The target was a protein kinase-like domain-containing protein from Anthemideae.

Target sequence: MSLTWVRRLEISVGVAHALSFIHYDEPRDFSVIHRNIYSDIVYLNDEWEPKLSGFRRSMKIKASERHHSFDDGACPYTPGYVDSTLMETNTVNHKSDMYSFGIVLFEVLCGRESVIDSDSNKYLAPLAVTHYKEKTLNEIIDWDLWSQMDSQSFNIFAETAYACLNEERSKRPNIDEIVPRLEKALELQLEHQNALYYMS

Starting nanobody, numbered sequentially along the chain: QVQLVESGGGLVQAGGSLRLSCGASGTISDFNALGWYRQASGKQRELVASILFDGFILYADSVKGRFTISRDNAKNTVYLQMNSLKPEDTAVYYCKAVYIRRGKLYNYWGQGTQVTVSS

Folding the sequences together gives this model.
Amino acid sequence: MSLTWVRRLEISVGVAHALSFIHYDEPRDFSVIHRNIYSDIVYLNDEWEPKLSGFRRSMKIKASERHHSFDDGACPYTPGYVDSTLMETNTVNHKSDMYSFGIVLFEVLCGRESVIDSDSNKYLAPLAVTHYKEKTLNEIIDWDLWSQMDSQSFNIFAETAYACLNEERSKRPNIDEIVPRLEKALELQLEHQNALYYMS
Amino acid sequence: QVQLVESGGGLVQAGGSLRLSCGASGTISDFNALGWYRQASGKQRELVASILFDGFILYADSVKGRFTISRDNAKNTVYLQMNSLKPEDTAVYYCKAVYIRRGKLYNYWGQGTQVTVSS
Repeated sequence: MSLTWVRRLEISVGVAHALSFIHYDEPRDFSVIHRNIYSDIVYLNDEWEPKLSGFRRSMKIKASERHHSFDDGACPYTPGYVDSTLMETNTVNHKSDMYSFGIVLFEVLCGRESVIDSDSNKYLAPLAVTHYKEKTLNEIIDWDLWSQMDSQSFNIFAETAYACLNEERSKRPNIDEIVPRLEKALELQLEHQNALYYMS
Repeated sequence: QVQLVESGGGLVQAGGSLRLSCGASGTISDFNALGWYRQASGKQRELVASILFDGFILYADSVKGRFTISRDNAKNTVYLQMNSLKPEDTAVYYCKAVYIRRGKLYNYWGQGTQVTVSS
């Protein structure tokens, strides 16, 4: 069953809220870095409501230090979801989760897993980044999905996903900046579909 | 509409124990997070303990080792076992549930239950 653009936006916003909760829940004096975000740890219930899981490798840090880098130790990483800074320096911060989240957003957009060993474009990230820069992302999106999208909704979503993949961690948006962007993308899509309904 | 009702608060001497309960009208296994928060007189509300969807547990440093959060999905109830209580644990304790539906986040709060620890 193919998911609609509205449903994919709802799932994306939901995962963003879950990440925002662990990064920025204000009533506590600590923050949590997930360290293992990839599509398989997002559980969807029978009503397509996303639940973030996979916290066994999570790192608890002081909220005042959330922007610091921390030694990752010998924690295994999932290929296709980690940034070069982790691989080069063995350090993490909450921006590491933002890179992994950006990969998940492109998986949602393009309808494929980040890593397909048998594909000539094995890794989604370089493929999606190239198409984003060339303004040809529609070429790697299913036509039925593309035909549903409000252009402004798509542009905000794609720009948001691309911003998360910035090579420089400090230039990546925080999750609390991402939530309202994705909510806007959802709002625009809902308005688009309502306008079409009432014009016909 | 999710309703949360706390019980089990009261007066206890330092070193004692209490168990708080929070009954929910919704199915607690569907929540993204469940937790206990507290607010001492004149202070901001703070997290005490939280259970995330997959069962991962977070504690405030001030209660780690003394408090235990748990849930019983069949009874639709979340618990806070508080041992080795100290006067600084005196506060109103609130149950919180976090639910995400159709791209929106909902926070549900209970009415609170008073815990007073005397020296």

Every structure and every change in binding described here was predicted by computation, and none was measured.

Trial 1 introduced p.Asp30Gln + p.Leu105Met, in the binder's CDR1 and CDR3, and the predicted effect was positive. Gln30 kept the backbone hydrogen bond to target Lys51 and added a hydrogen bond to target Asn45, while Met105 rested against target His17 as the leucine had. Binder Asn32 lost its own bond to that lysine. The longer reach of glutamine may have helped, but neither mutation was tested alone. This design replaced the starting one as the baseline.

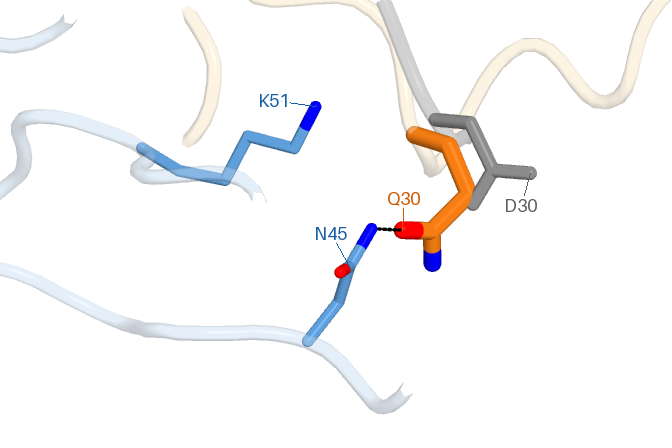
The mutation p.Asp30Gln is shown with the old side chain in gray, the new one in orange, and target Asn45 and Lys51 in blue. In every panel, a dashed line is a polar contact in that particular model; the text counts only contacts that most of the models share.

Trial 2, p.Gly103Asp in CDR3, was far inferior to the baseline by the score. The glycine had only grazed a helical surface formed by target Glu10, Val13, Gly14, His17, Glu183 and Leu186. Aspartate pressed against Leu186 of that surface. There was probably little room for a side chain, and the nearby glutamates may have made an acid especially unwelcome.

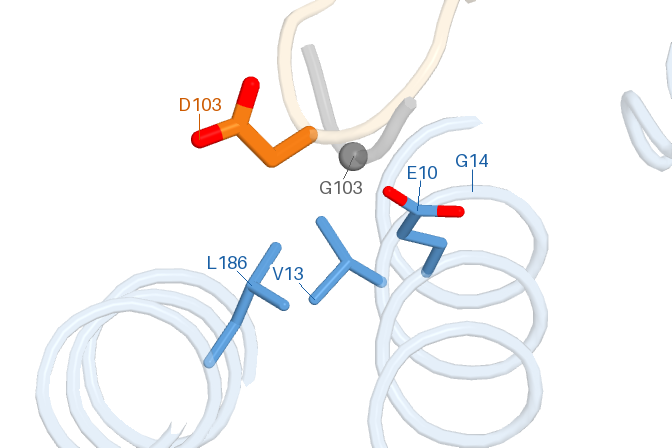
Here p.Gly103Asp appears with target Glu10, Val13, Gly14 and Leu186.

In trial 3, p.Asp54Asn in CDR2 had a strongly negative predicted effect. The aspartate had lain against target Ser53 and Phe55 and hydrogen-bonded to the backbone of target Gly54 and Phe55. The variant could not be placed reliably, so its contacts were unknown. Asparagine is nearly the same size but swaps an acceptor oxygen for a donor group and has no charge, which suggested that the carboxylate itself mattered.

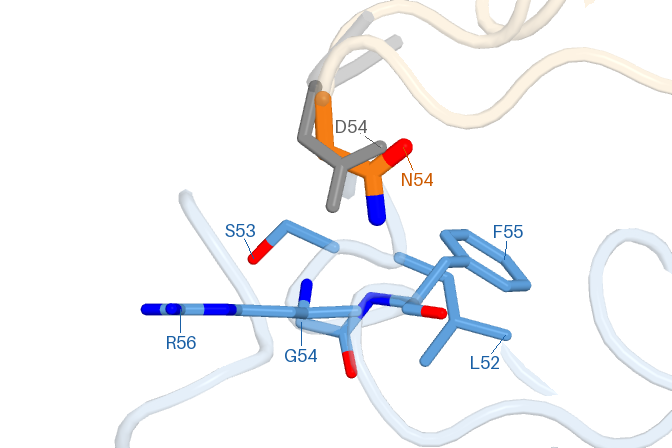
The p.Asp54Asn variant is laid onto the earlier pose, beside target residues Leu52 to Arg56.

Trial 4 changed the neighbouring position with p.Phe53Leu, and the result was far inferior by the score. Leucine still touched target Tyr43 and Lys51, as the ring had. Elsewhere a few contacts formed, but binder Asn32 lost its hydrogen bond to the backbone of target Pro50, and binder Tyr99 and Arg101 lost their hydrogen bond and salt bridge to target Glu49. The flat phenyl ring may have helped seat the other loops.

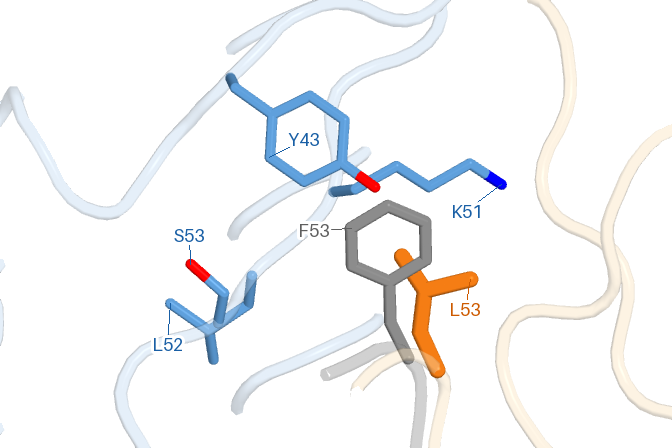
Target Tyr43, Lys51, Leu52 and Ser53 are drawn around p.Phe53Leu.

For trial 5, p.Asp54Glu, the predicted effect was negative. Glutamate kept the contact with target Ser53 and the bond to the target's Gly54 backbone, but gave up both interactions with target Phe55. It fared less badly than asparagine, so the charge seemed useful, although the extra methylene apparently spoiled the fit.

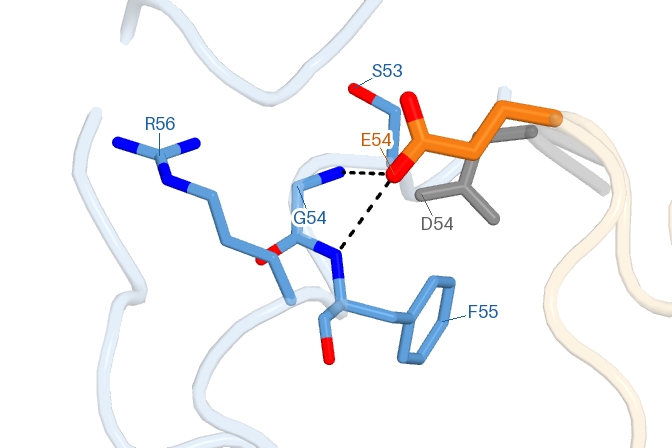
This view shows p.Asp54Glu with target Ser53, Gly54, Phe55 and Arg56.

Trial 6 made p.Phe56Ser in CDR2, which by the score was far inferior to the baseline. The phenylalanine had leaned on target Phe55 and Ser58, and with serine no dependable arrangement of the complex emerged. A small polar group was presumably a poor partner for the target's aromatic ring.

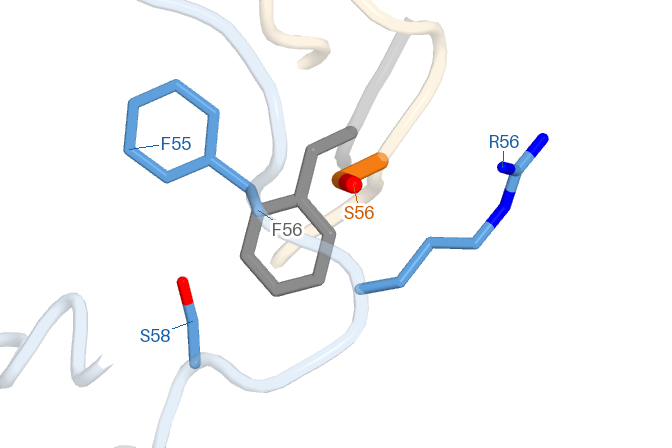
The site of p.Phe56Ser is shown with target Phe55, Arg56 and Ser58.

Trial 7 was p.Lys96Arg, at the base of CDR3, and it proved superior by the score. Both side chains formed a salt bridge with target Asp25, and the only other difference was that binder Phe56 left target Ser58. The contacts therefore did not explain the gain, though arginine's broad guanidinium group can meet a carboxylate with better geometry. Arg96 joined the baseline.

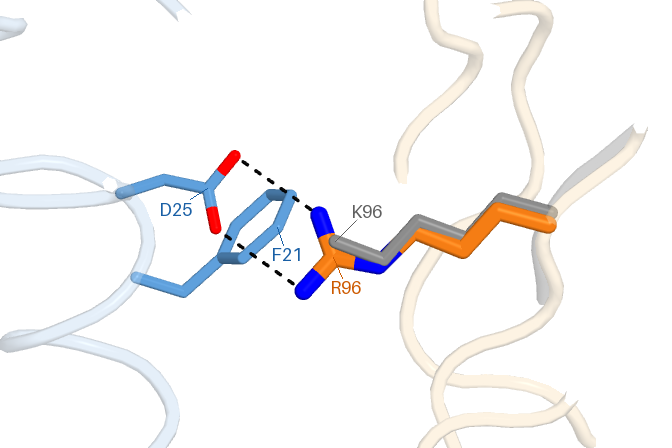
Target Phe21 and Asp25 accompany p.Lys96Arg in this close-up.

Trial 8 combined p.Arg96His + p.Arg102Ile in CDR3, with a large negative predicted effect. His96, shorter and mostly neutral, lost the bridge to target Asp25 and merely brushed target Phe21. Binder Arg102 had paired with target Glu10 despite the like charge of target Arg7 nearby, whereas isoleucine offered only packing against target Glu10 and Trp48. The backbone bond between binder Leu47 and target Pro27 also went. With two salt bridges removed together, the cost could not be assigned to either mutation.

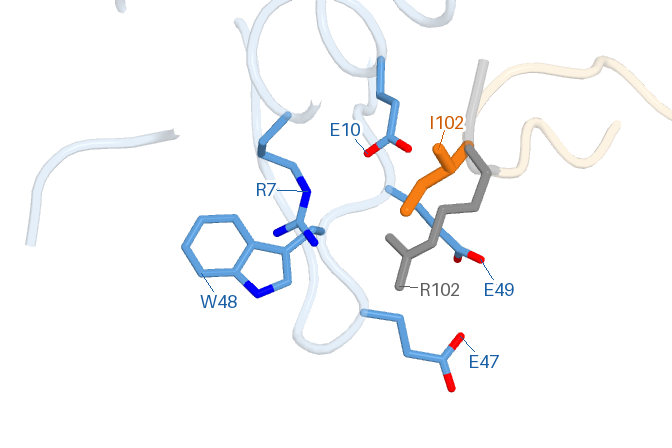
Here p.Arg102Ile is seen among target Arg7, Glu10, Glu47, Trp48 and Glu49.

Trial 9 put two acids into CDR2, p.Ser50Asp + p.Phe53Asp, and was inferior by the score. Binder Ser50 had hardly reached target Phe21, while Asp50 formed a salt bridge with target Arg28. Asp53 stayed against target Lys51 and bonded to the backbone of target Leu52, but left target Tyr43. Binder Gln30, Asn32 and Tyr99 each lost a hydrogen bond. The new polar contacts apparently did not make up for these losses.

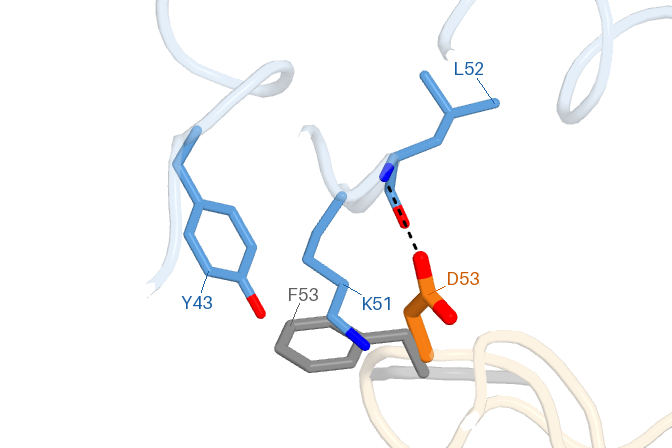
The mutation p.Phe53Asp is drawn with target Tyr43, Lys51 and Leu52.

In trial 10, p.Phe53Trp + p.Arg96Ile, the predicted effect was strongly negative. The modelled complex was too uncertain to read contacts from. Tryptophan may have been too bulky for the site at target Tyr43 and Lys51, and isoleucine could not form a salt bridge with target Asp25. Either change, or both, could have been responsible.

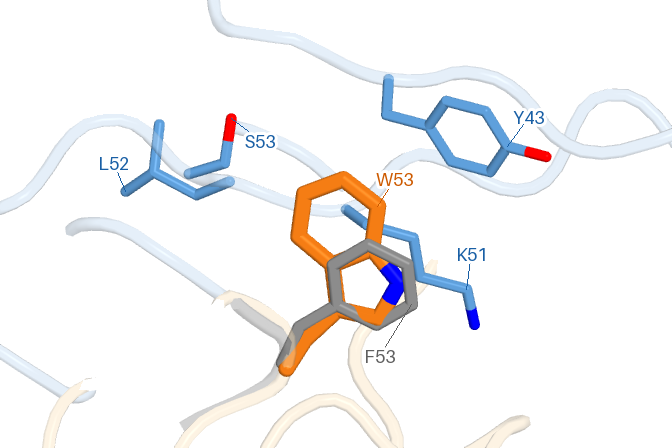
The p.Phe53Trp variant is overlaid on the earlier pose, with target Tyr43, Lys51, Leu52 and Ser53.

Trial 11, p.Phe56Val, came out about level with the baseline by the score. Valine made the same contact with target Phe55 as the ring it replaced. Taken with the serine result, this suggested that the position needed a hydrophobic side chain but not necessarily an aromatic one. The baseline kept Phe56.

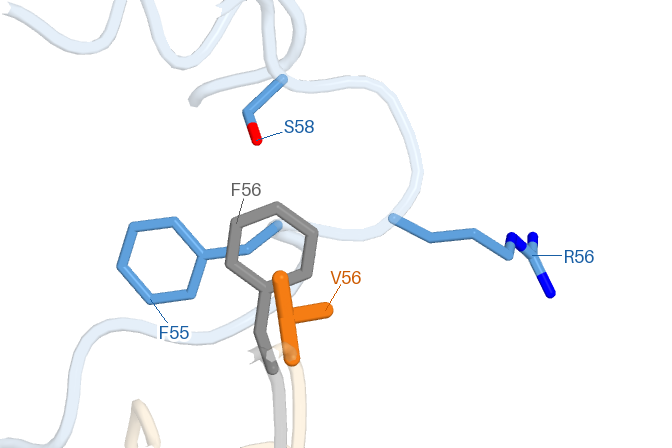
Target Phe55, Arg56 and Ser58 are shown beside p.Phe56Val.

Trial 12 tried p.Gly103Lys, and a large negative predicted effect followed. Where glycine had skimmed the helices, lysine lay along target Leu186 and Leu190 without forming a salt bridge, and binder Arg102 lost its packing against target Glu10. Both charges had now fared badly here, which pointed to crowding as the likelier problem.

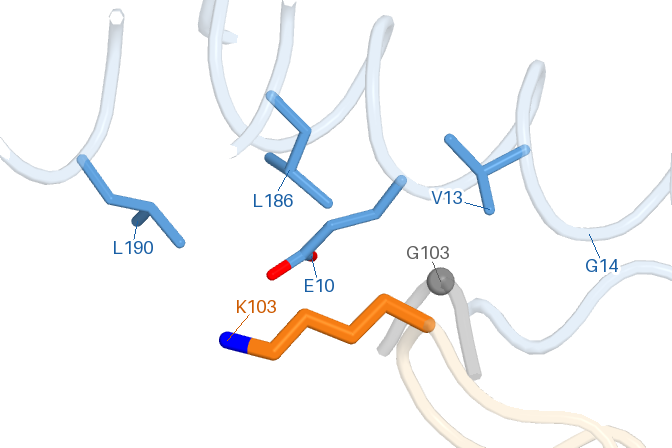
This close-up places p.Gly103Lys with target Glu10, Val13, Gly14, Leu186 and Leu190.

With p.Tyr59Asp in CDR2, trial 13 gave a design superior by the score. Position 59 hydrogen-bonded to target Lys60 through its backbone both before and after, and binder Asp54 lost its bond to the backbone of target Phe55. No new contact accounted for the improvement, although an added negative charge near the target's lysine may have been favorable. Asp59 was carried into the baseline.

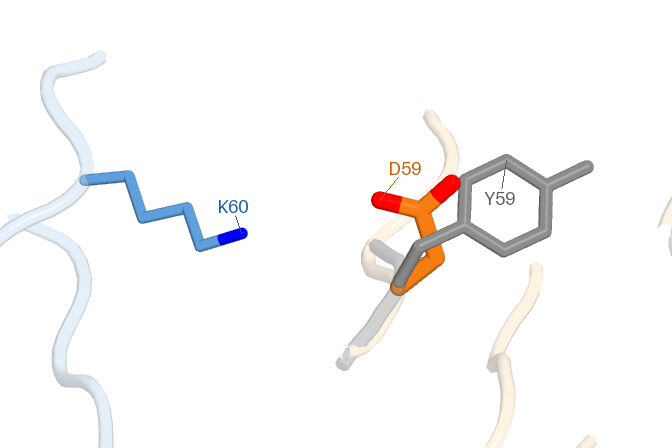
The mutation p.Tyr59Asp is shown next to target Lys60.

Trial 14, p.Asp54Tyr, was inferior by the score, and by a wide margin. Tyrosine settled against target Tyr43 and Ser53 but lacked the aspartate's bond to the backbone of target Gly54. Binder Tyr99 also let go of target Glu49, while some contacts appeared elsewhere. Extra packing seemed to be no substitute for a small acid that fitted the target's backbone.

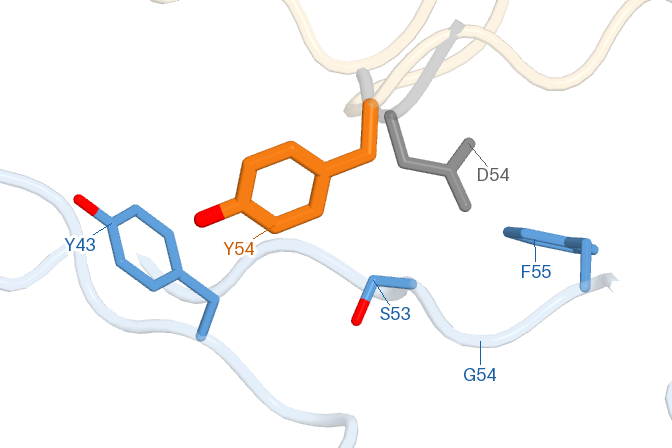
Here p.Asp54Tyr appears with target Tyr43, Ser53, Gly54 and Phe55.

Trial 15 paired p.Phe53Asn + p.Gly103Asn, and its predicted effect was strongly negative. Asn53 exchanged the ring's packing on target Tyr43 and Lys51 for a bond to the backbone of target Leu52. Asn103 pushed up against target Val13 and Leu186, and binder Gln30 and Asn32 lost their bonds to target Asn45 and Pro50. The two effects could not be separated, but the result agreed with the earlier single mutations at both positions.

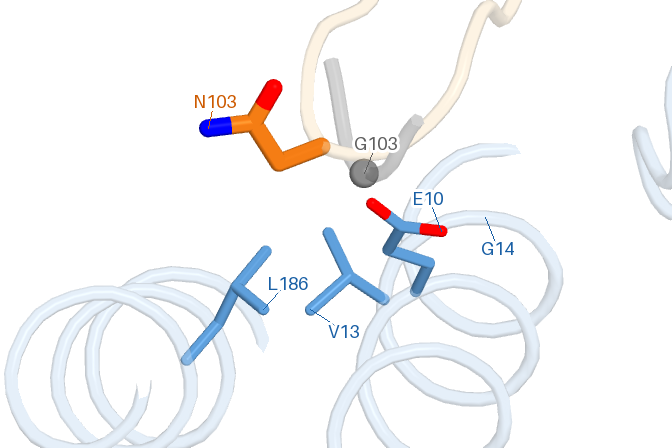
Target Glu10, Val13, Gly14 and Leu186 are drawn around p.Gly103Asn.

In trial 16, p.Asp54Ser + p.Tyr99Ser, in CDR2 and CDR3, left the design far inferior by the score. Ser54 still touched target Ser53 but no longer bonded to the target's Gly54 backbone. Ser99 made no lasting contact, whereas tyrosine had both packed against and hydrogen-bonded to target Glu49. Binder Arg101 lost its bridge to that glutamate, and binder Val98 left target Phe21. The serines may have been too short for these roles, though their separate costs were unknown.

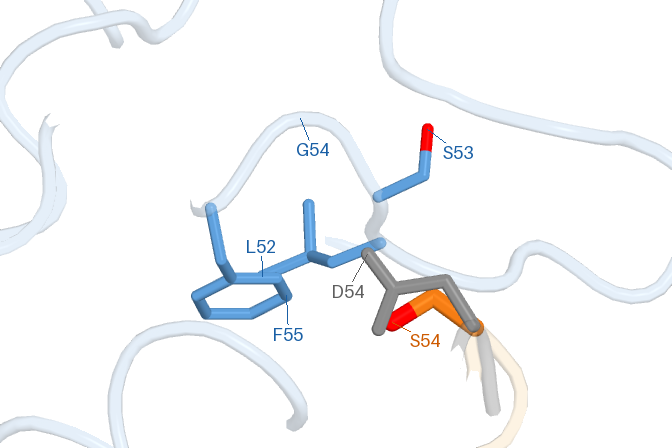
The site of p.Asp54Ser is shown with target Leu52, Ser53, Gly54 and Phe55.

Trial 17 made p.Leu58Pro in CDR2, for which the predicted effect was negative. Proline touched target Phe30 as leucine had, and a few contacts were even gained elsewhere, so the contacts gave no explanation. Proline lacks a backbone NH and restricts the chain, and it may have strained this part of the nanobody.

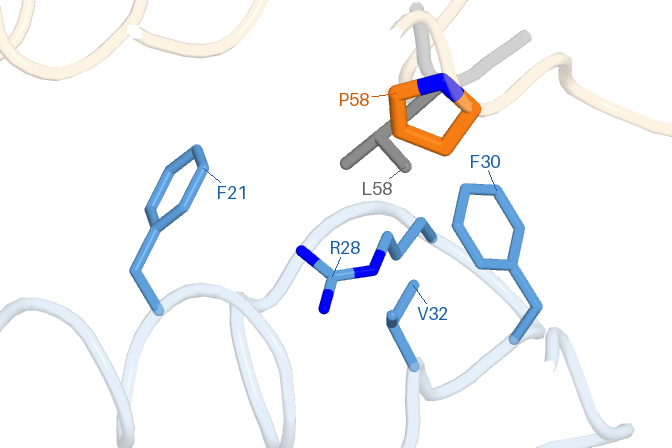
This view shows p.Leu58Pro with target Phe21, Arg28, Phe30 and Val32.

The best design was thus the baseline from trial 13, carrying p.Asp30Gln + p.Tyr59Asp + p.Lys96Arg + p.Leu105Met. It was far superior to the starting nanobody by the score, and its interface was predicted with confidence.

Final sequence: QVQLVESGGGLVQAGGSLRLSCGASGTISQFNALGWYRQASGKQRELVASILFDGFILDADSVKGRFTISRDNAKNTVYLQMNSLKPEDTAVYYCRAVYIRRGKMYNYWGQGTQVTVSS

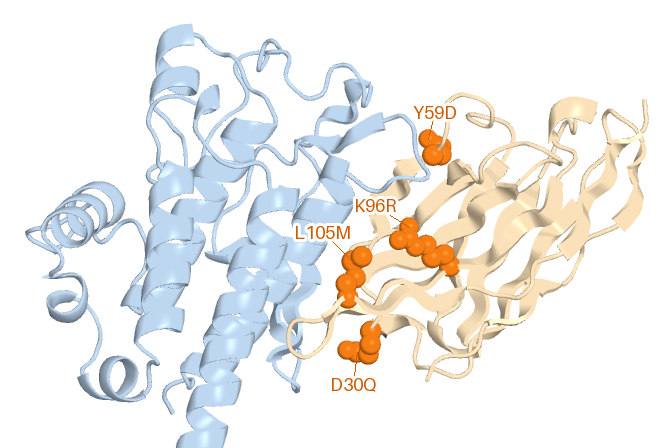
The whole final complex is shown with the target in pale blue, the binder in pale orange, and the side chains that differ from the start as orange spheres.

What did the predictions favor against this target? In CDR2, they favored phenylalanine at 53 against target Tyr43 and Lys51, aspartate at 54 against the backbone of target Gly54, and a hydrophobic side chain at 56 against target Phe55. They preferred leucine to proline at 58, and aspartate to tyrosine at 59, near target Lys60. In CDR3, they favored arginine at 96 to pair with target Asp25, and glycine at 103 where the loop passed the target's helices. Binder Gln30 and Met105 were supported only as a pair.

The modelled links from binder Tyr99 and Arg101 to target Glu49 also looked worth keeping, since several inferior designs lost one or both. The changes to avoid were adding a side chain at 103, replacing the ring at 53, neutralizing or lengthening the acid at 54, and putting a small polar residue at 56 or proline at 58.